A binder for this site on ApaG, a protein annotated as a Co2+/Mg2+ efflux protein from a Marinimicrobia bacterium, faced a mixed chemical problem. Aromatic and aliphatic side chains on the target's strands offered surface to bury, but charged groups and backbone amides lay among them, and these are costly to strip of water without supplying a partner. Nothing here was measured: all structures and binding outcomes are predictions.

Target sequence: MKNNVIITVKSKYLADKSLPQKSYFLFSYKVNILNKRADSVRLISRYWNIIDGDGNNEDIYGPGVVGQQPWIKKNERFEYTSYCPLKTPIGKMGGAFQMTKDEIEFFDVPILHFELAANQELN

Starting nanobody: EVQLVESGGGLVEAGGSLRLSCVASGLTFSSYDMAWFRQVPGQEREFVSHIQWDGTTTYYADSVKGRFTISRDNAKNAMYLQMNELKPDDTAVYYCAAAPLGSFGLDLPKSYSFWGQGTQVTVSS

This is the structural model for those sequences.
């Protein structure tokens, strides 16, 4: 379903919080949700698919995001930052948010997979 | 042999404060992300707060943000929850939980490998 809810994600490798010698590579990801619908929507639950550089796959489902289930009004944005550890210096995340306009009918808003990469020098 | 032991719960009047402690043994504490959850009988465990292994990043549920402060002392293998401005809705059993480094979804109970037995907090009106 296409719902005029636009999700963008910016990720960042956190070198200072990573322990490469222990196969621990920490990333932040900042999510921005823009409601371009004519009505308010509420974020109910999240799904994340996480794939590391070795092809290991993890699926995470949970209520809300960062302890919240926000209502997002017409033309408003909701933004949050969270963290994703990987066992490899590269991987990807993607998934969906489950949303509702009336707490009766629910729809998924997809989040296309984005790369998590521990870049050394190149931009 | 991994043990998490909570303490500091009790009865307190609304508006009061309590400080919970969680002391860990049988694990390398500095390699674990830590959290507090709470549970009211008949309900699922509710996320309260988590703190990353090195103590530099914390998150709070909306219902406690601004009133509760999570901290840790890796030298003492301990985590703390300072609870101020307590409300009757904060009444619950509070659980300490530990997740090994690399766990995702630190607001979800299933991400945690070790749990304490819980400490009762009761807030009277």
């Amino acid at each position: 379903m296409k719902n005029n809810v636009i999700i963008t994600v910016k990720s960042k490798y956190l070198a200072d919080k990573s322990l490469p010698q222990k196969s621990y590579f920490l990333f932040s990801y900042k999510v921005n949700i823009l409601n371009k619908r004519a009505d308010s929507v509420r974020l109910i639950s999240r799904y994340w698919n996480i794939i590391d550089g070795d092809g290991n796959n993890e699926d995470i489902y949970g209520p809300g995001v960062v302890g919240q289930q926000p209502w997002i009004k017409k033309n408003e944005r909701f933004e949050y930052t969270s963290y994703c550890p990987l066992k490899t210096p590269i991987g990807k995340m993607g998934g969906a948010f489950q949303m509702t306009k009336d707490e009766i009918e629910f729809f998924d808003v997809p989040i296309l997979h984005f790369e998590l990469a521990a870049n050394q020098e190149l931009n | 042999e991994v043990q998490l032991v909570e303490s500091g719960g009790g009865l307190v009047e609304a508006g009061g404060s309590l400080r919970l402690s969680c002391v860990a043994s049988g694990l390398t504490f500095s390699s674990y992300d830590m959290a507090w959850f709470r549970q009211v009988p008949g309900q699922e465990r509710e996320f309260v707060s988590h703190i990353q292994w090195d103590g530099t990043t914390t998150y709070y549920a909306d219902s406690v943000k601004g009133r509760f402060t999570i901290s840790r002392d890796n030298a003492k293998n301990a985590m703390y929850l300072q609870m101020n401005e307590l409300k009757p809705d904060d009444t619950a059993v509070y659980y300490c939980a530990a997740a090994p480094l690399g766990s995702f979804g630190l607001d979800l109970p299933k991400s945690y490998s070790f749990w304490g037995q819980g400490t009762q907090v009761t807030v009277s009106s």

Numbering runs sequentially along each chain, not by an antibody scheme. All mutations were in the binder, and each mutant was made from and compared with the parent sequence, the best design up to that point.

## Mutant 1: G102T and G105K

In CDR3, G102 grazed target Y24 and P85, and G105 grazed target R46. Relative to the parent sequence, the double mutant was predicted to bind far worse. No reliable pose emerged. Side chains may have crowded the loop, or the lysine may have been repelled by R46.

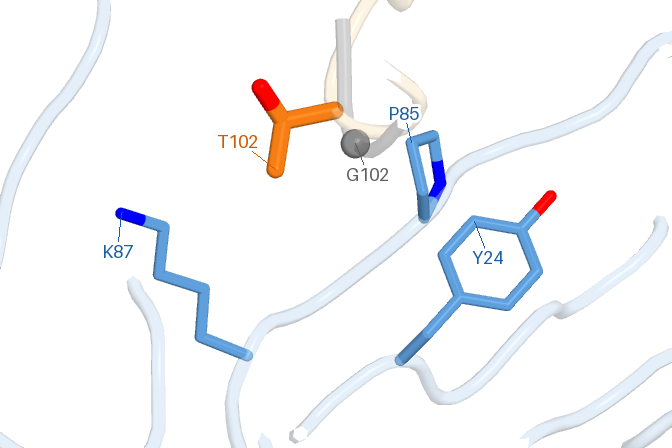
G102T overlaid on the parent's pose near target Y24, P85 and K87, with the old side chain gray, the new one orange and target residues blue. Each close-up shows one of several predicted models, with close polar atoms joined by dashes; only those that persist from model to model count as bonds in the text.

## Mutant 2: Y59R and G102F

Y59, in CDR2, lay against target V66 and Y83 and hydrogen-bonded to the backbone of target T81; G102 had only its glancing contacts. This mutant looked like a much worse binder in the model, which could not place it with confidence. A charge beside nonpolar surface and a ring in place of glycine were both plausible culprits.

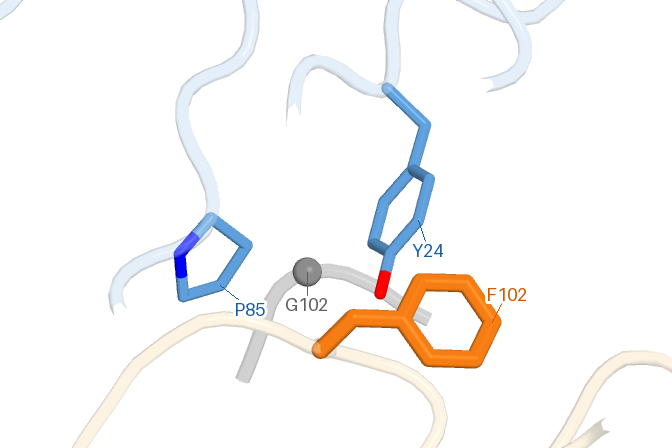
G102F overlaid on the parent's pose beside target Y24 and P85.

## Mutant 3: Y59V

Valine replaced the tyrosine that touched target V66, T81 and Y83. With this mutation, the modelled complex was tighter, and it became the parent sequence. V59 kept only the Y83 contact, but binder F47 now met target V66, binder L108 met target R46, and binder K110 hydrogen-bonded to the backbone of target Y61. A smaller side chain may have let the nanobody settle closer.

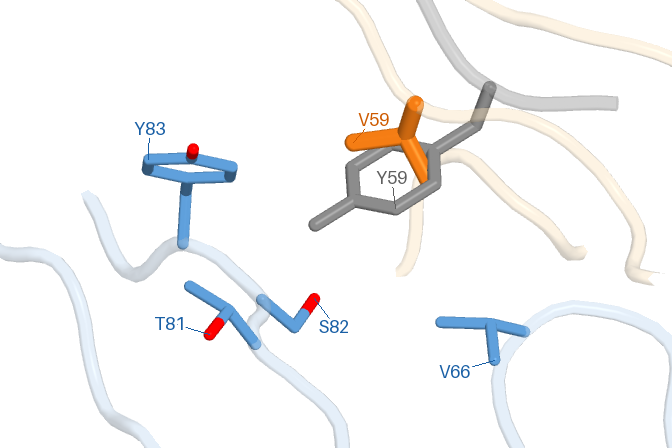
Y59V with target V66, T81, S82 and Y83.

## Mutant 4: L101F

L101, in CDR3, rested on target Y24. For the phenylalanine mutant, expected binding was far weaker than the parent's, and no dependable pose was found. Two aromatic rings can pair well, so the parent's contacts did not explain the loss.

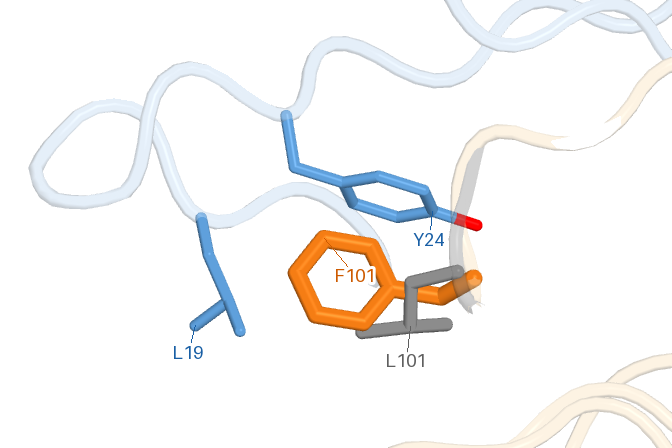
L101F near target L19 and Y24.

## Mutant 5: S103F

S103 only brushed target P85. Relative to the parent sequence, S103F was predicted to bind much worse. The complex was too uncertain to interpret, though the loop may have had trouble accommodating the ring in this setting.

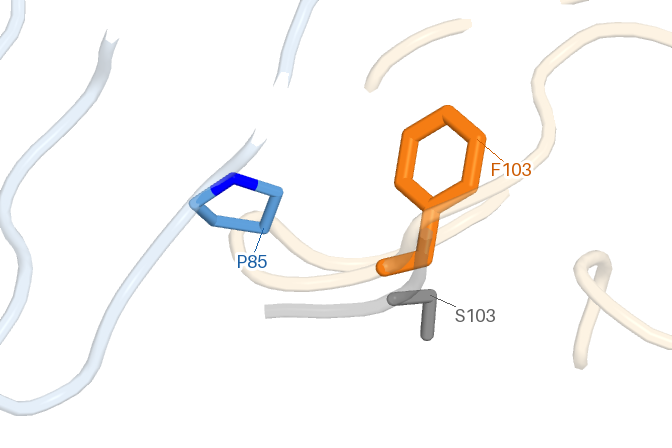
S103F beside target P85.

## Mutant 6: Q52F and L101F

Q52, in CDR2, scarcely reached target Y24 and Y83, while L101 rested on Y24. This mutant looked like a far better binder in the model, and both mutations were carried forward.

F52 packed against target L26 and Y83, and F101 against Y24. Binder W53 gained a hydrogen bond to target Y24, and binder T57 one to target K17. Since L101F alone had fared badly, Q52F made the difference, probably by covering a hydrophobic patch that glutamine left unused. Whether F101 also helped was unresolved, because Q52F was never tried alone.

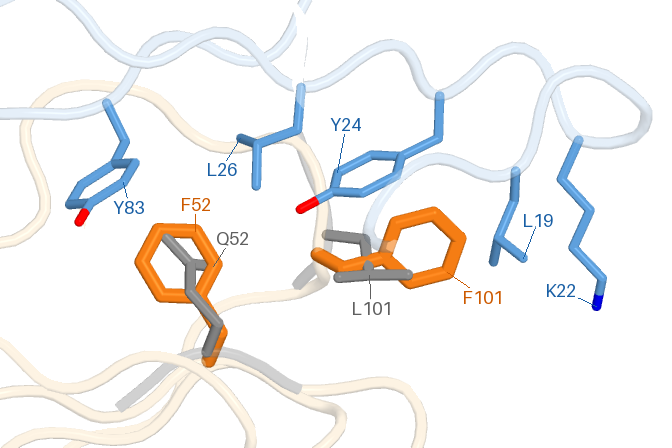
Q52F and L101F with target L19, K22, Y24, L26 and Y83.

## Mutant 7: D107K

D107, in CDR3, formed a salt bridge with target R46, packed against target V66 and hydrogen-bonded to its backbone. With lysine there, the predicted complex was far weaker and had no trustworthy pose. Reversing the charge presumably turned attraction to R46 into repulsion.

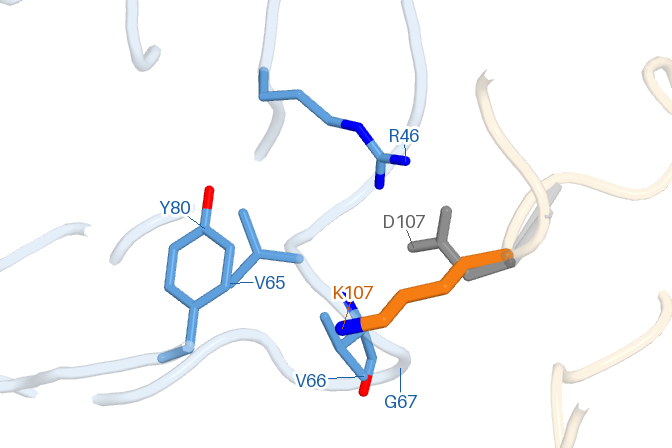
D107K overlaid on the parent's pose near target R46, V65, V66, G67 and Y80.

## Mutant 8: F52W and F101A

F52 covered target L26 and Y83, and F101 lay on target Y24. For this mutant, expected binding was much weaker than the parent's.

W52 kept Y83 but lost L26, and A101 made only a backbone hydrogen bond to Y24. Binder W53 shifted toward target K17, losing target L19 and its bond to Y24, while binder V59 replaced binder F47 on target V66. An oversized indole, the missing ring at 101, or both could have been responsible.

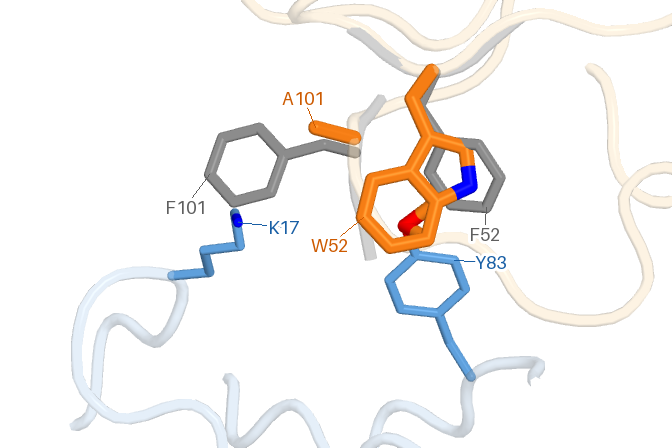
F52W and F101A near target K17 and Y83, with the old binder overlaid on the new pose.

## Mutant 9: D107A

Alanine replaced the aspartate that engaged target R46 and V66. Relative to the parent sequence, it was predicted to bind far worse, with no convincing pose. Alanine brings no repulsion, so the carboxylate itself appeared to matter.

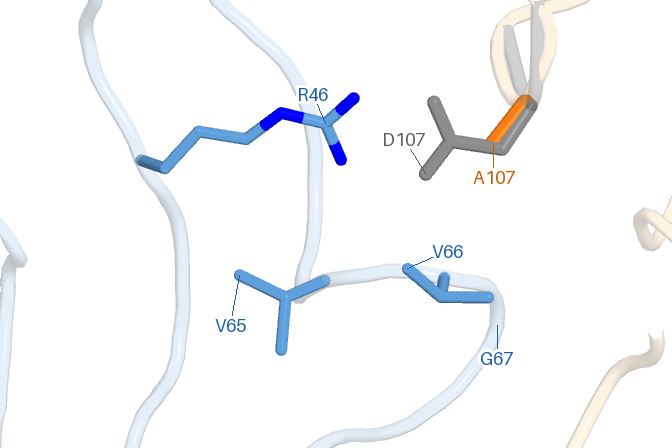
D107A overlaid on the parent's pose near target R46, V65, V66 and G67.

## Mutant 10: D107E

Glutamate lengthened the acid facing target R46 and V66 by one methylene. In the model, this looked like a much worse binder than the parent. E107 kept the salt bridge and the packing on V66 but lost the backbone hydrogen bond, and binder F47 left V66. Charge was apparently not enough; aspartate's shorter reach seemed to satisfy both polar partners at once.

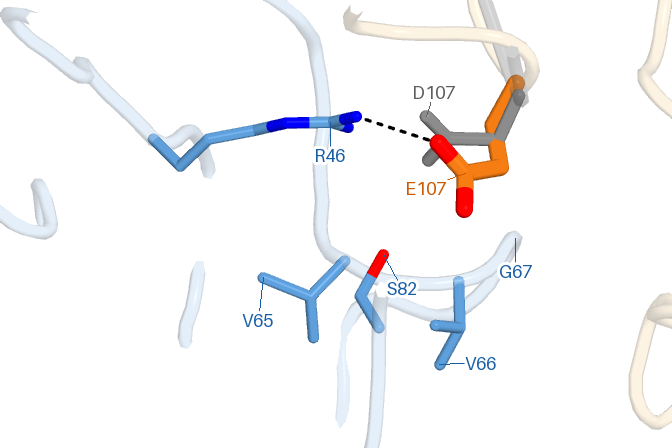
D107E with target R46, V65, V66, G67 and S82.

## Mutant 11: F101W and G102L

F101 lay on target Y24, and G102 skimmed target Y24 and P85. When both were enlarged, the computed complex was far weaker. W101 reached target K22 as well as Y24, L102 met P85, and binder L106 met target Y83, but binder K110 lost its bond to target Y61. The added contacts may have come at the price of a strained loop.

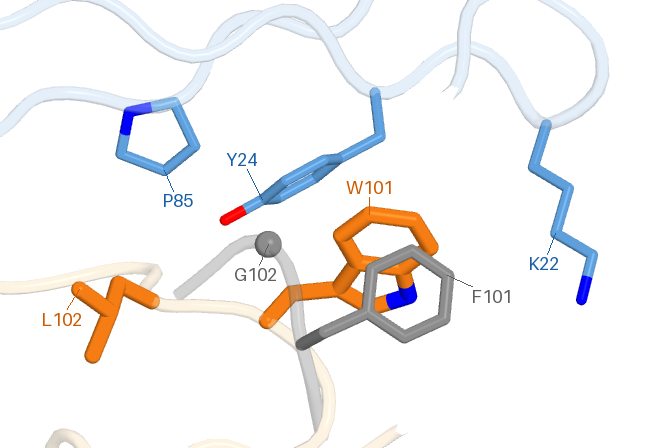
F101W and G102L with target K22, Y24 and P85.

## Mutant 12: F104L and L108Y

In CDR3, F104 sat in a hydrophobic pocket formed by target Y29, W48, I50, I60, C84, P85 and M93. L108 lay against target R46 and G62. For this mutant, expected binding was far weaker than the parent's.

L104 touched only target I50, E58, I60 and P85. Y108 left R46 to lie along target Y61, G62 and P63, and binder K110 lost its bond to Y61. An underfilled pocket and a displaced side chain at 108 were both possible causes.

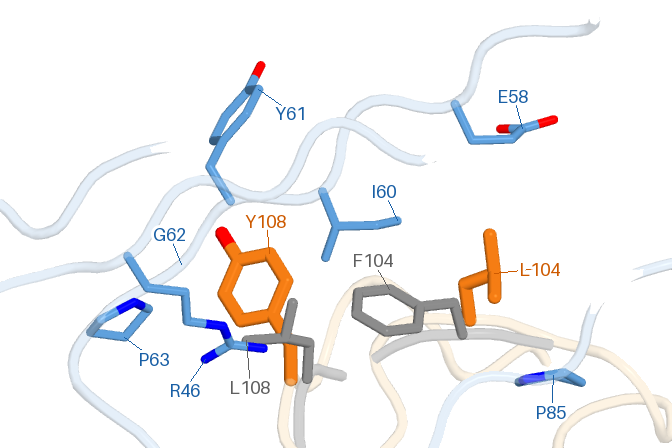
F104L and L108Y with target R46, E58, I60, Y61, G62, P63 and P85.

## Mutant 13: F104Y and L108I

F104 again started in its pocket, and L108 against target R46 and G62. Relative to the parent sequence, this mutant was predicted to bind about the same, and it was not carried forward.

I108 kept leucine's contacts, while Y104 touched target I50, E58, I60, C84 and P85. Contacts with target Y29, W48 and M93 vanished, as did binder K110's hydrogen bond, so those losses alone could not explain mutant 12. Keeping a ring at 104, an aliphatic group at 108, or both may have sufficed.

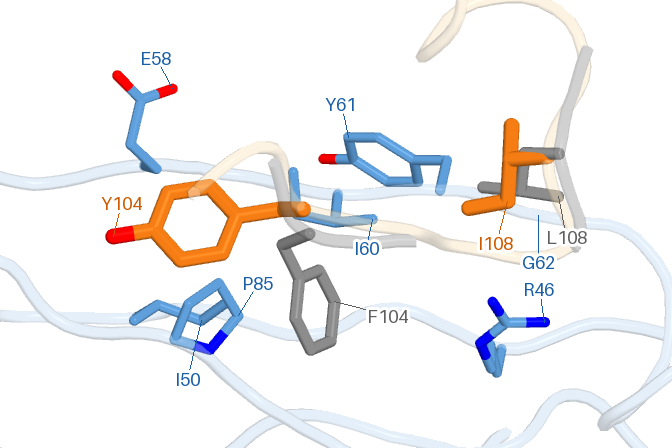
F104Y and L108I with target R46, I50, E58, I60, Y61, G62 and P85.

## Mutant 14: S103F and S113D

S103 brushed target P85, and S113, later in CDR3, had no persistent contact with the target. This mutant looked like a better binder in the model and became the parent sequence.

F103 still only brushed P85, and D113 made no lasting contact, so the interface did not explain the gain. S103F had fared badly before, but the parent had since acquired F52 and F101, so the reversal could not be credited to S113D.

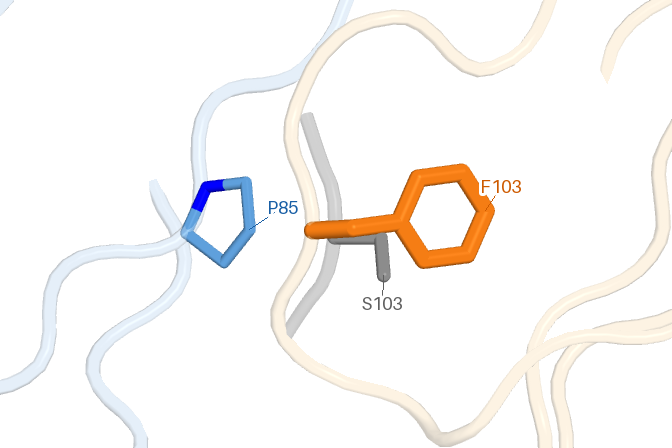
S103F beside target P85.

## Mutant 15: G102R

G102 still just grazed target Y24 and P85. With arginine there, the predicted complex was far weaker and lacked a credible pose. Every mutant that replaced this glycine had done badly, though only this one isolated the position. The loop may have needed glycine's small size or backbone freedom.

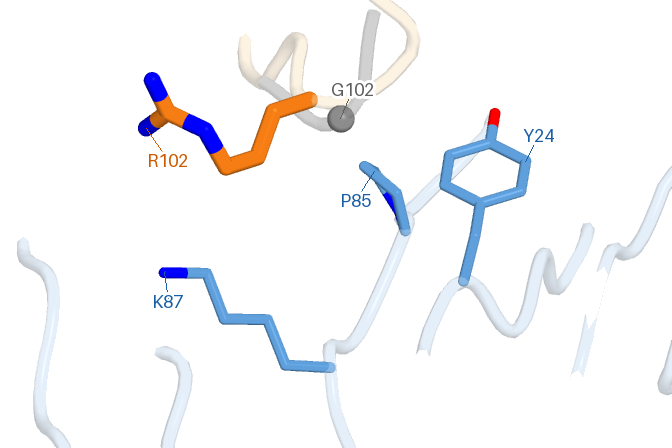
G102R overlaid on the parent's pose near target Y24, P85 and K87.

## What the predictions favored

The best design was mutant 14, carrying Q52F, Y59V, L101F, S103F and S113D. It was predicted to bind far better than the starting nanobody, with a confidently modelled interface.

Final sequence: EVQLVESGGGLVEAGGSLRLSCVASGLTFSSYDMAWFRQVPGQEREFVSHIFWDGTTTVYADSVKGRFTISRDNAKNAMYLQMNELKPDDTAVYYCAAAPFGFFGLDLPKSYDFWGQGTQVTVSS

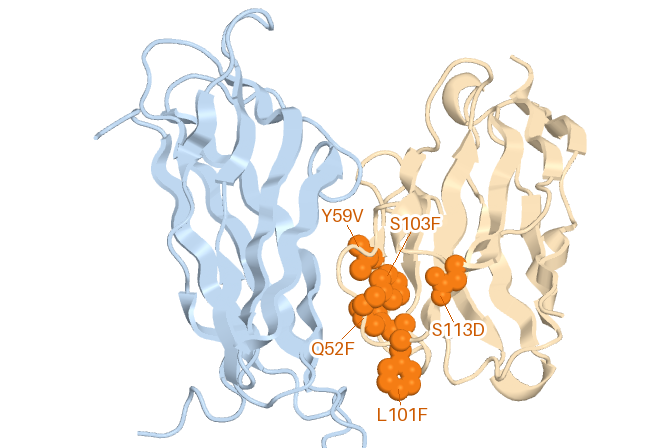
The final complex, with the target pale blue, the binder pale orange and side chains that differ from the start as orange spheres.

The predictions favored aromatic rings on the target's hydrophobic patches: binder F52 on target L26 and Y83, binder F101 and W53 on target Y24, and binder F104 in the pocket around target W48, I50 and I60. F101 was acceptable only alongside F52. Valine did better than tyrosine at binder position 59, beside target Y83, and leucine or isoleucine appeared to suit position 108, against target R46. The clearest polar requirement was aspartate at binder position 107, engaging both target R46 and the backbone of target V66.

The predictions argued against changing that aspartate, even to glutamate, and against any of the tested replacements for binder G102. Tryptophan at binder positions 52 or 101, alanine at 101, leucine at 104 and tyrosine at 108 also warranted caution, though each was tested only alongside another mutation.